Redesigning a minibinder for a Yersinia DUF3850 protein

The target is a DUF3850 domain-containing protein from Yersinia.

Target sequence: MRGVPAFHSLKIIPEHFDAVFIGYKKAELRLNDRNFSVGDCLILNEWELNAGYSGRSIVVEVTHVTPCDFAIPNYVMLSFEGIDSIDCYRDGSDEGIPF

Starting binder: SRRERIKRIARALLAEAEEKLAEAPNPEDLPKLTFYIVAIRIFGGARGKSLDVDAVSDATLEKFARYLPAFAQAEGLPEYLRELIAQ

Predicted structure:
Amino acid sequence: MRGVPAFHSLKIIPEHFDAVFIGYKKAELRLNDRNFSVGDCLILNEWELNAGYSGRSIVVEVTHVTPCDFAIPNYVMLSFEGIDSIDCYRDGSDEGIPF
Amino acid sequence: SRRERIKRIARALLAEAEEKLAEAPNPEDLPKLTFYIVAIRIFGGARGKSLDVDAVSDATLEKFARYLPAFAQAEGLPEYLRELIAQ
Repeated sequence: MRGVPAFHSLKIIPEHFDAVFIGYKKAELRLNDRNFSVGDCLILNEWELNAGYSGRSIVVEVTHVTPCDFAIPNYVMLSFEGIDSIDCYRDGSDEGIPF
Repeated sequence: SRRERIKRIARALLAEAEEKLAEAPNPEDLPKLTFYIVAIRIFGGARGKSLDVDAVSDATLEKFARYLPAFAQAEGLPEYLRELIAQ
């Protein structure tokens, strides 16, 4: 495990972005090409093929990394929670504020 | 004190973040602004919101402090901020 947390900028399609924003989606399945570790931040940038980045992002902290080699080699399940307090989601901002 | 050092770093980093984000960057520049976005979100901020480092909880300051090494390693972080973190 890396001793220093890292920031990982990732693309996420609008449907999945919305699910994270409202609190229904709490994990991401990703190729472990970046040595994801507990304590790292994922910056989930809303993006789609033709339109590109929308400008909305959500920041989450990785709380658990589950190896998924049993199902698909070199993939991990990244469990996460919003980086800021629960008070941020109560604010109701539509700027992609994580919960 | 350690708490005041952390607040000093936070104020400087957030001021830089607000400046860079206020330049109305193209959405395609978003990945280049990653560490500024992280800093703002840790303090419960949003684009265009004013942030008061003195009003946040100790838990928020400690969360920010845990990420200081990550900020110091961030590509594109201004050198004066890197030096401030190292002090």

However believable they seem, the structures and binding effects described here are computed, not measured.

1. Changing the binder's Val38 to Lys ranks far lower than the starting design. In helix 2, valine nestles against the target's Phe7, Ile43 and Val59. The lysine version cannot be placed reliably, probably because this greasy patch is a poor home for a charge.

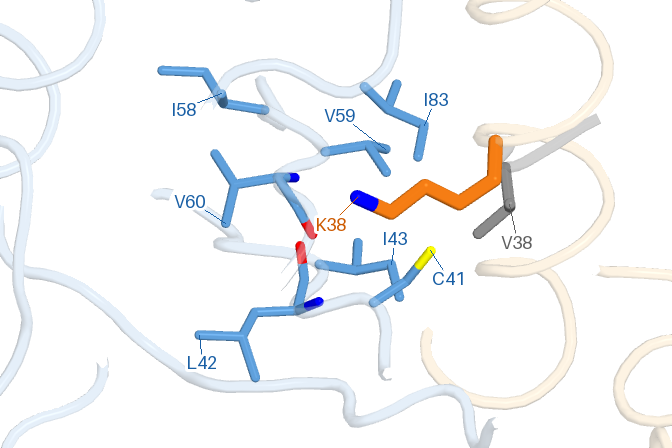
Val38 to Lys, overlaid on the earlier pose near target Ile43 and Val59, with the old side chain gray, the new one orange and target residues blue. These views use one predicted model apiece and draw its polar contacts as dashes; only those that persist from model to model count as bonds in the text.

2. Pro27 to Ser together with Lys63 to Phe is strongly disfavored by the calculation. The proline, in helix 2, rests against target Tyr53 and Ser54, while the lysine, in helix 3, hydrogen-bonds to the backbone of target Ile83. No trustworthy complex emerges, and either change could be responsible.

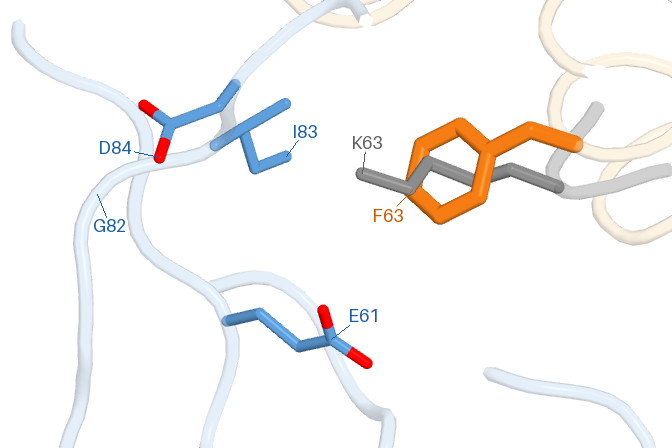
Lys63 to Phe beside target Glu61, Ile83 and Asp84.

3. Pairing Val38 to Ser with Tyr67 to Leu ranks far lower. From helix 3, the tyrosine touches target Pro5, Phe7, Cys41 and Ile83, and hydrogen-bonds to Glu61 and the Gly39 backbone. Leucine cannot make those bonds, and serine offers little nonpolar surface. Both losses may matter, but the binder's placement is too uncertain to tell.

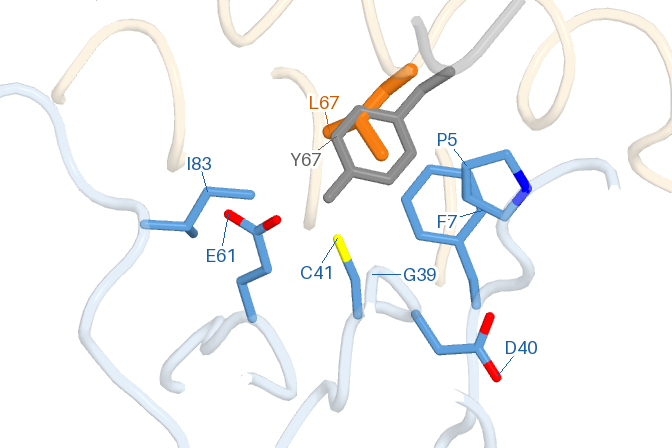
Tyr67 to Leu among target Pro5, Phe7, Gly39 and Glu61.

4. The calculation favors Arg41 to His, making this design the current lead. Either side chain reaches from helix 2 to target Val59, but the binder shifts and its loop residue Arg47 gains a salt bridge with target Asp84. The benefit may come from that repositioning.

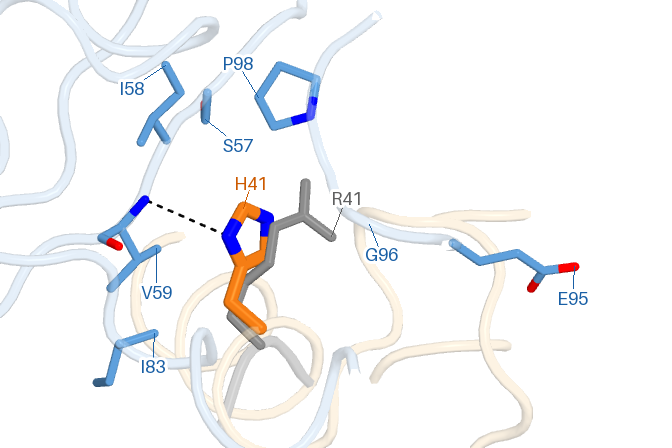
Arg41 to His beside target Ser57, Ile58 and Val59.

5. With Arg47 to Phe, the design ranks lower than the current lead. The ring lies against target Asp84 and Cys88 but cannot keep the salt bridge, which likely costs more than the new contact returns. Binder Thr60 also loses a hydrogen bond to target Asp87.

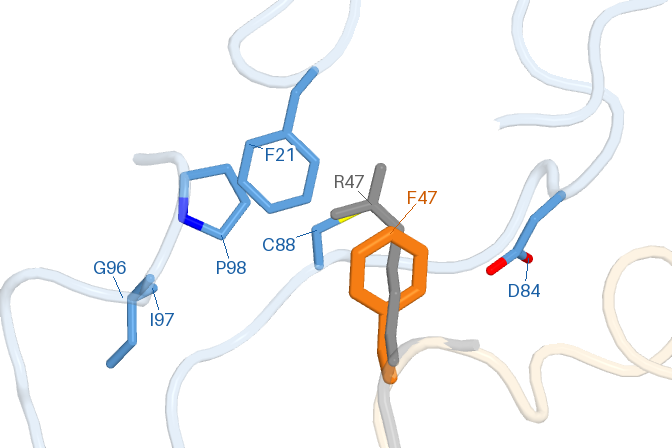
Arg47 to Phe near target Asp84 and Cys88.

6. Ile42 to Met leaves the ranking about the same and is not kept. Both nonpolar side chains meet target Ile83 from helix 2, so the swap seems conservative. Binder Tyr67 picks up a hydrogen bond to target Glu61, with no clear payoff.

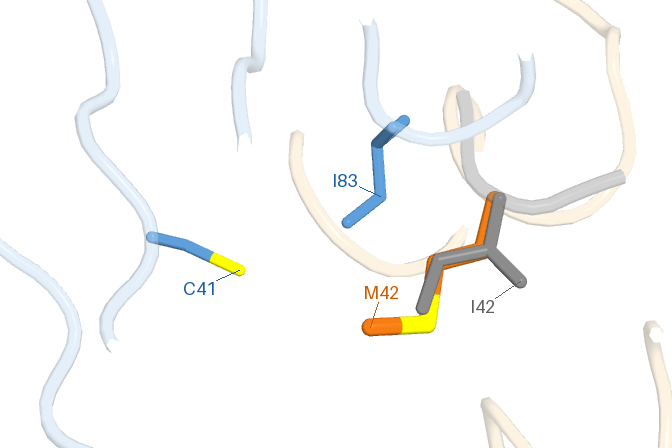
Ile42 to Met near target Cys41 and Ile83.

7. Thr34 to Ser ranks higher and joins His41 in the current lead. This helix 2 position keeps its contact with target Ile43 and adds a hydrogen bond to target Ser9, although binder Thr60 loses its bond to target Asp87. Dropping the methyl group may free the hydroxyl to find a partner.

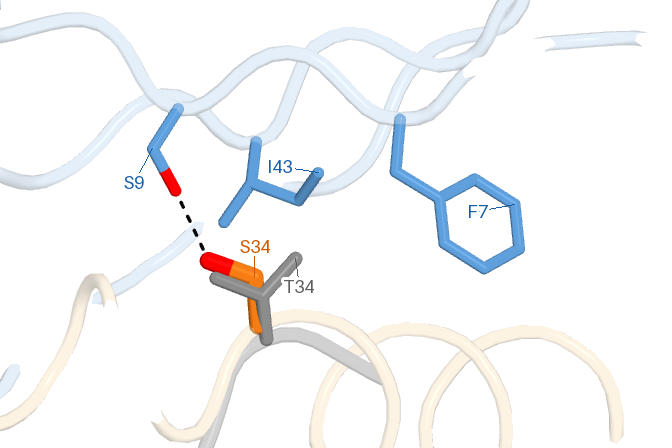
Thr34 to Ser with target Phe7, Ser9 and Ile43.

8. Ala72 to Leu makes no real difference, so alanine stays. Neither residue holds a lasting contact with the target from this spot in helix 3, and the extra bulk apparently has nothing to grip.

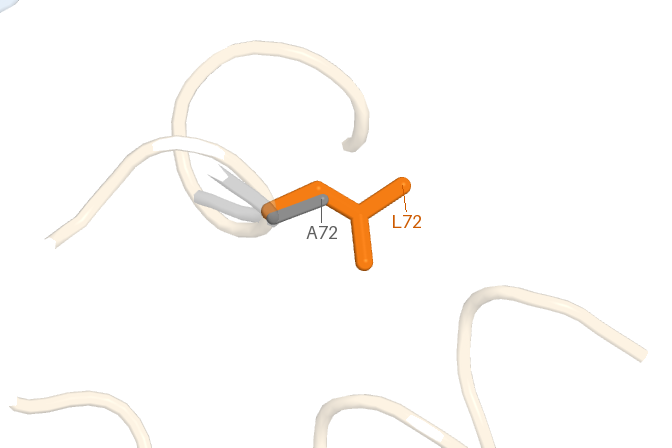
Ala72 to Leu, with no target residue near enough to draw.

9. The calculation heavily disfavors Phe71 to Ala. The helix 3 phenylalanine leans on target Phe7, which alanine can hardly reach. The size of the drop suggests that this meeting of aromatic rings is a mainstay of the interface.

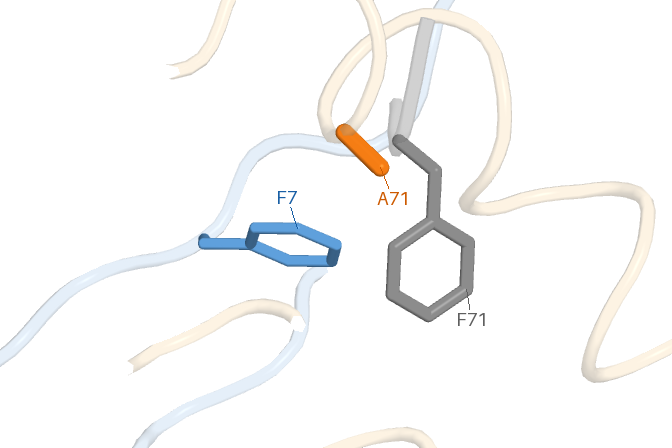
Phe71 to Ala opposite target Phe7.

10. Changing Glu28 to Met in helix 2 ranks lower. Old and new side chains both sit against target Tyr53, so the contacts do not explain the result. Perhaps the position prefers a charged group to a greasy one.

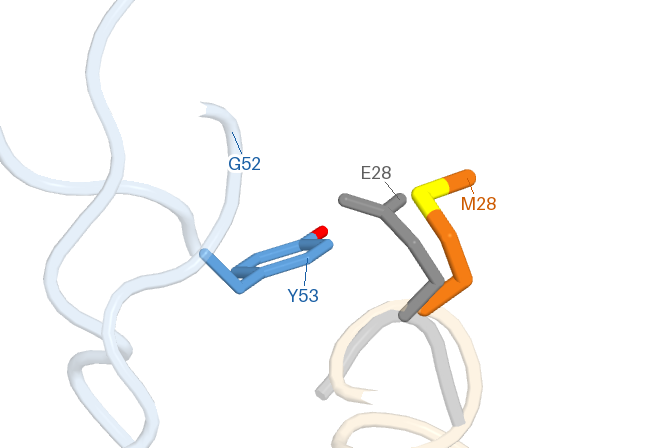
Glu28 to Met near target Gly52 and Tyr53.

11. Glu28 to Asp ranks about level with the current lead, which keeps its glutamate. The shorter acid only grazes target Tyr53, at no evident cost. Set beside the methionine result, this suggests that charge or polarity matters more here than touching the ring.

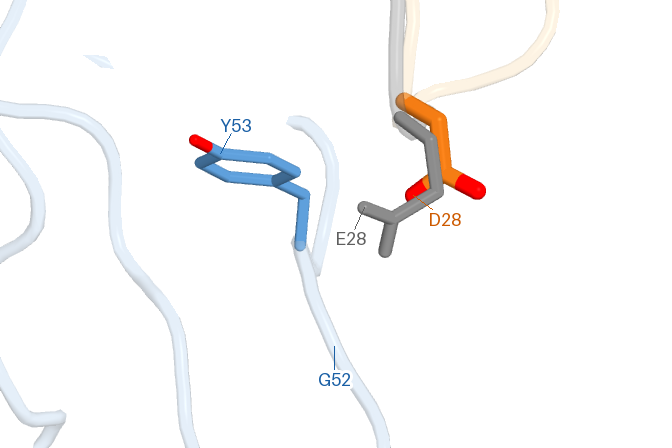
Glu28 to Asp near target Gly52 and Tyr53.

12. Tyr67 to Glu plus Ala70 to Ser ranks far lower. Both original helix 3 residues help cover target Phe7, and the tyrosine also reaches target Pro5, Cys41 and Ile83. The design has no dependable predicted placement. Polar replacements probably suit this surface badly, though their separate effects are unknown.

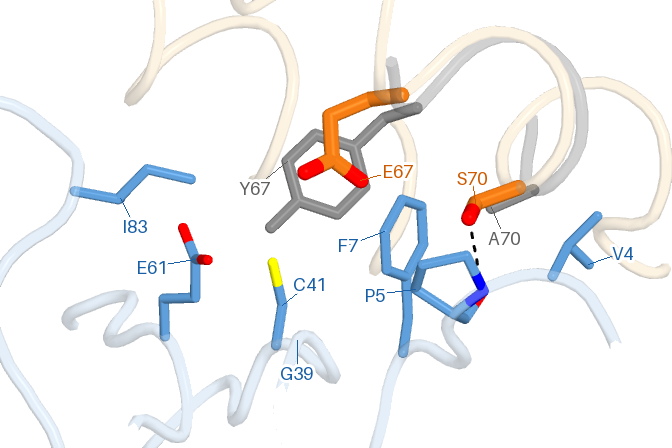
Tyr67 to Glu and Ala70 to Ser around target Pro5, Phe7 and Cys41.

13. The calculation is roughly indifferent to Arg66 to His, and arginine is retained. In helix 3, a salt bridge with target Glu61 gives way to contact with target Pro5. One interaction may simply offset the other.

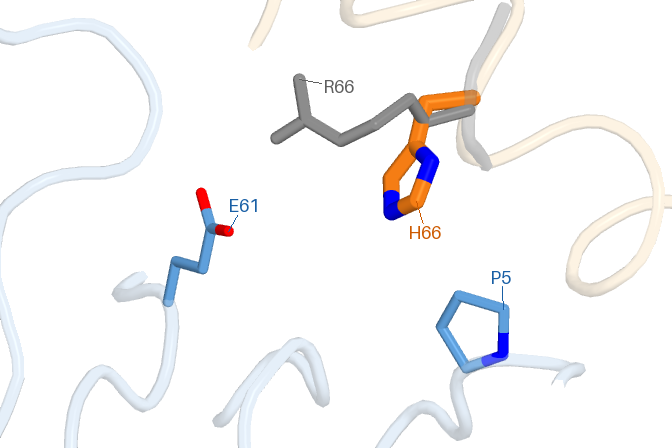
Arg66 to His with target Pro5 and Glu61.

14. Phe35 to Pro combined with His41 to Gln is favored, and both helix 2 changes enter the current lead. Glutamine keeps histidine's contacts with target Ile58 and Val59 and adds hydrogen bonds to the target backbone at Ser57 and Val59, a job well suited to an amide. Proline largely gives up target Phe7. As the binder shifts, its Lys49 meets target Tyr89 and its Ser34 loses the bond to target Ser9. The new backbone bonds are a tempting explanation, but neither change is tested alone.

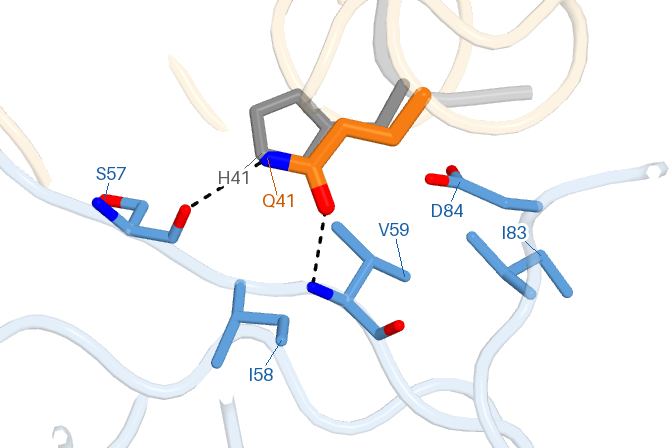
His41 to Gln alongside target Ser57, Ile58 and Val59.

15. Ile37 to Phe is disfavored. This helix 2 position still touches target Ser57, but binder Gln41 loses its bond to that residue's backbone. Binder Pro27 and Lys49 also part from target Tyr53 and Tyr89, respectively. The larger ring seems to disturb the surrounding fit.

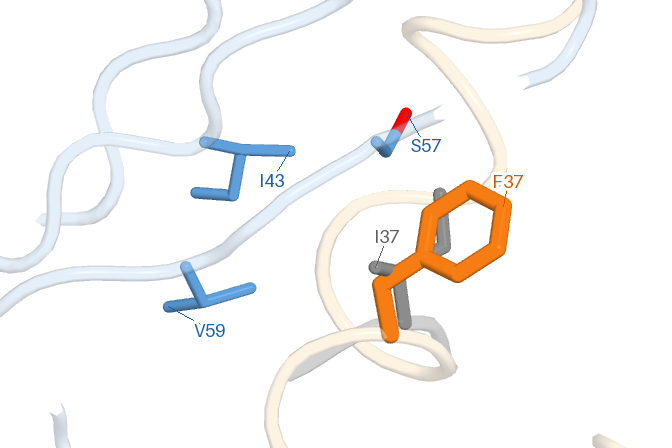
Ile37 to Phe near target Ile43, Ser57 and Val59.

16. Phe43 to Lys, in helix 2, ranks lower. Phenylalanine only brushes target Cys88, and lysine finds no consistent partner. The binder moves and its Lys49 leaves target Tyr89, so the ring may matter indirectly, by supporting the binder's own shape.

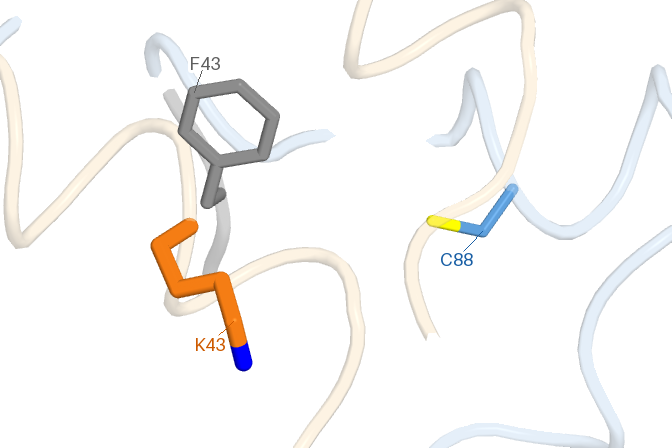
Phe43 to Lys near target Cys88.

17. Leu30 to Arg is sharply disfavored by the calculation. Leucine seats helix 2 against target Asn45, Tyr53 and Gly55, whereas arginine merely skims target Ile43 and Ser57. The shifted binder gains contacts elsewhere, but its Tyr67 loses target Pro5 and Gly39, and its Lys49 loses target Tyr89. A long, charged side chain apparently cannot replace this compact anchor.

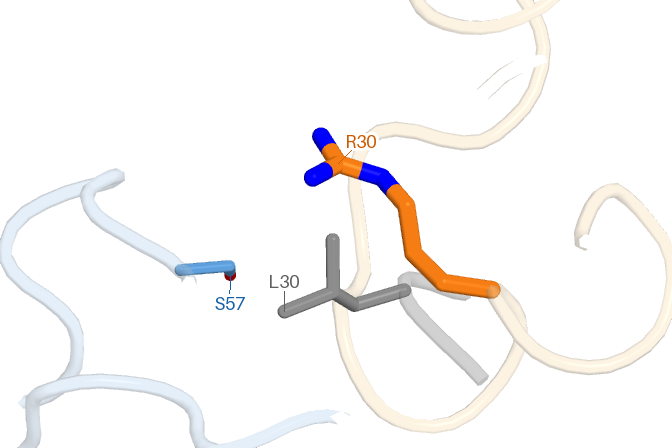
Leu30 to Arg near target Ser57, with the old binder overlaid on the new pose.

18. With Pro31 to Tyr, the design ranks lower. The helix 2 proline lies against target Tyr53, while tyrosine makes only glancing contact with target Ser9. Binder Leu30 and Lys49 lose target Gly55 and Tyr89, respectively, and new contacts elsewhere do not compensate. Proline often fits neatly against aromatic rings, which may be its value here.

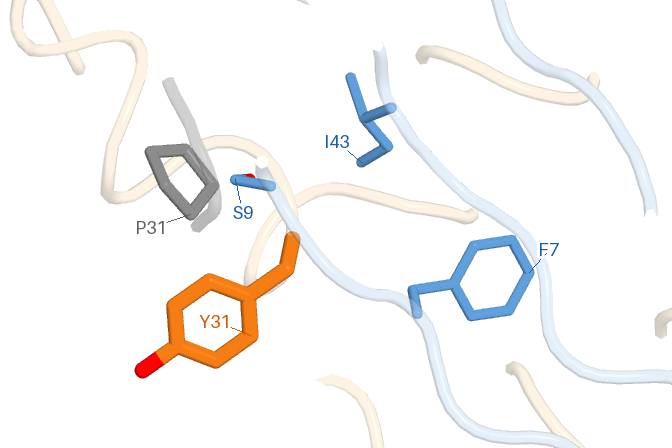
Pro31 to Tyr near target Phe7, Ser9 and Ile43, with the old binder overlaid on the new pose.

19. The calculation disfavors Ala46 to Arg together with Thr60 to Tyr. Both original residues hardly reach the target. The loop arginine now touches target Phe21 and Ile58, hydrogen-bonds to the Phe21 backbone and forms a salt bridge with target Asp84, while the helix 3 tyrosine meets target Ile86. However, the binder shifts, and its Leu30 trades target Asn45, Tyr53 and Gly55 for Ile43. That displacement may outweigh the gains, though neither change can be singled out.

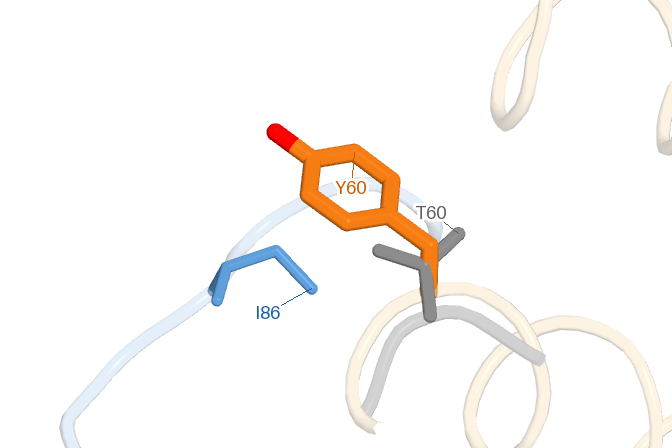
Thr60 to Tyr beside target Ile86, with the old binder overlaid on the new pose.

Design 14 is the best overall and ranks far higher than the start, with a confidently predicted interface. It carries Thr34 to Ser, Phe35 to Pro and Arg41 to Gln, the last by way of histidine.

Final binder: SRRERIKRIARALLAEAEEKLAEAPNPEDLPKLSPYIVAIQIFGGARGKSLDVDAVSDATLEKFARYLPAFAQAEGLPEYLRELIAQ

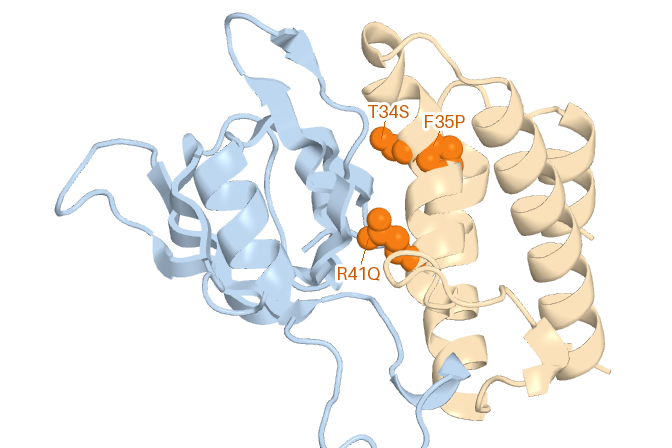
The final complex, with the target pale blue, the binder pale orange and side chains that differ from the start as orange spheres.

The predictions favor a binder that covers the target's nonpolar patch around Phe7, Ile43 and Val59. On the binder, that means a compact hydrophobic residue at 38 and an aromatic ring at 71. Tyr67 adds broad contact and a hydrogen bond to the target backbone, though it is only tested in paired changes. Binder Leu30 and Pro31 form another anchor at target Tyr53.

Around that core, the calculation prefers a small hydroxyl side chain at binder position 34, and histidine over arginine at 41. Glutamine at 41, bonded to the target backbone, ranks higher still when paired with Pro35. Either acid serves at 28, and positions 42, 66 and 72 tolerate the substitutions tried.

The predictions argue against positive charge at binder positions 30, 38 and 43, large aromatic rings at 31 and 37, and greasy replacements for Glu28 or Arg47. They also suggest that new contacts at the edge are a poor bargain when they pull an existing anchor out of place.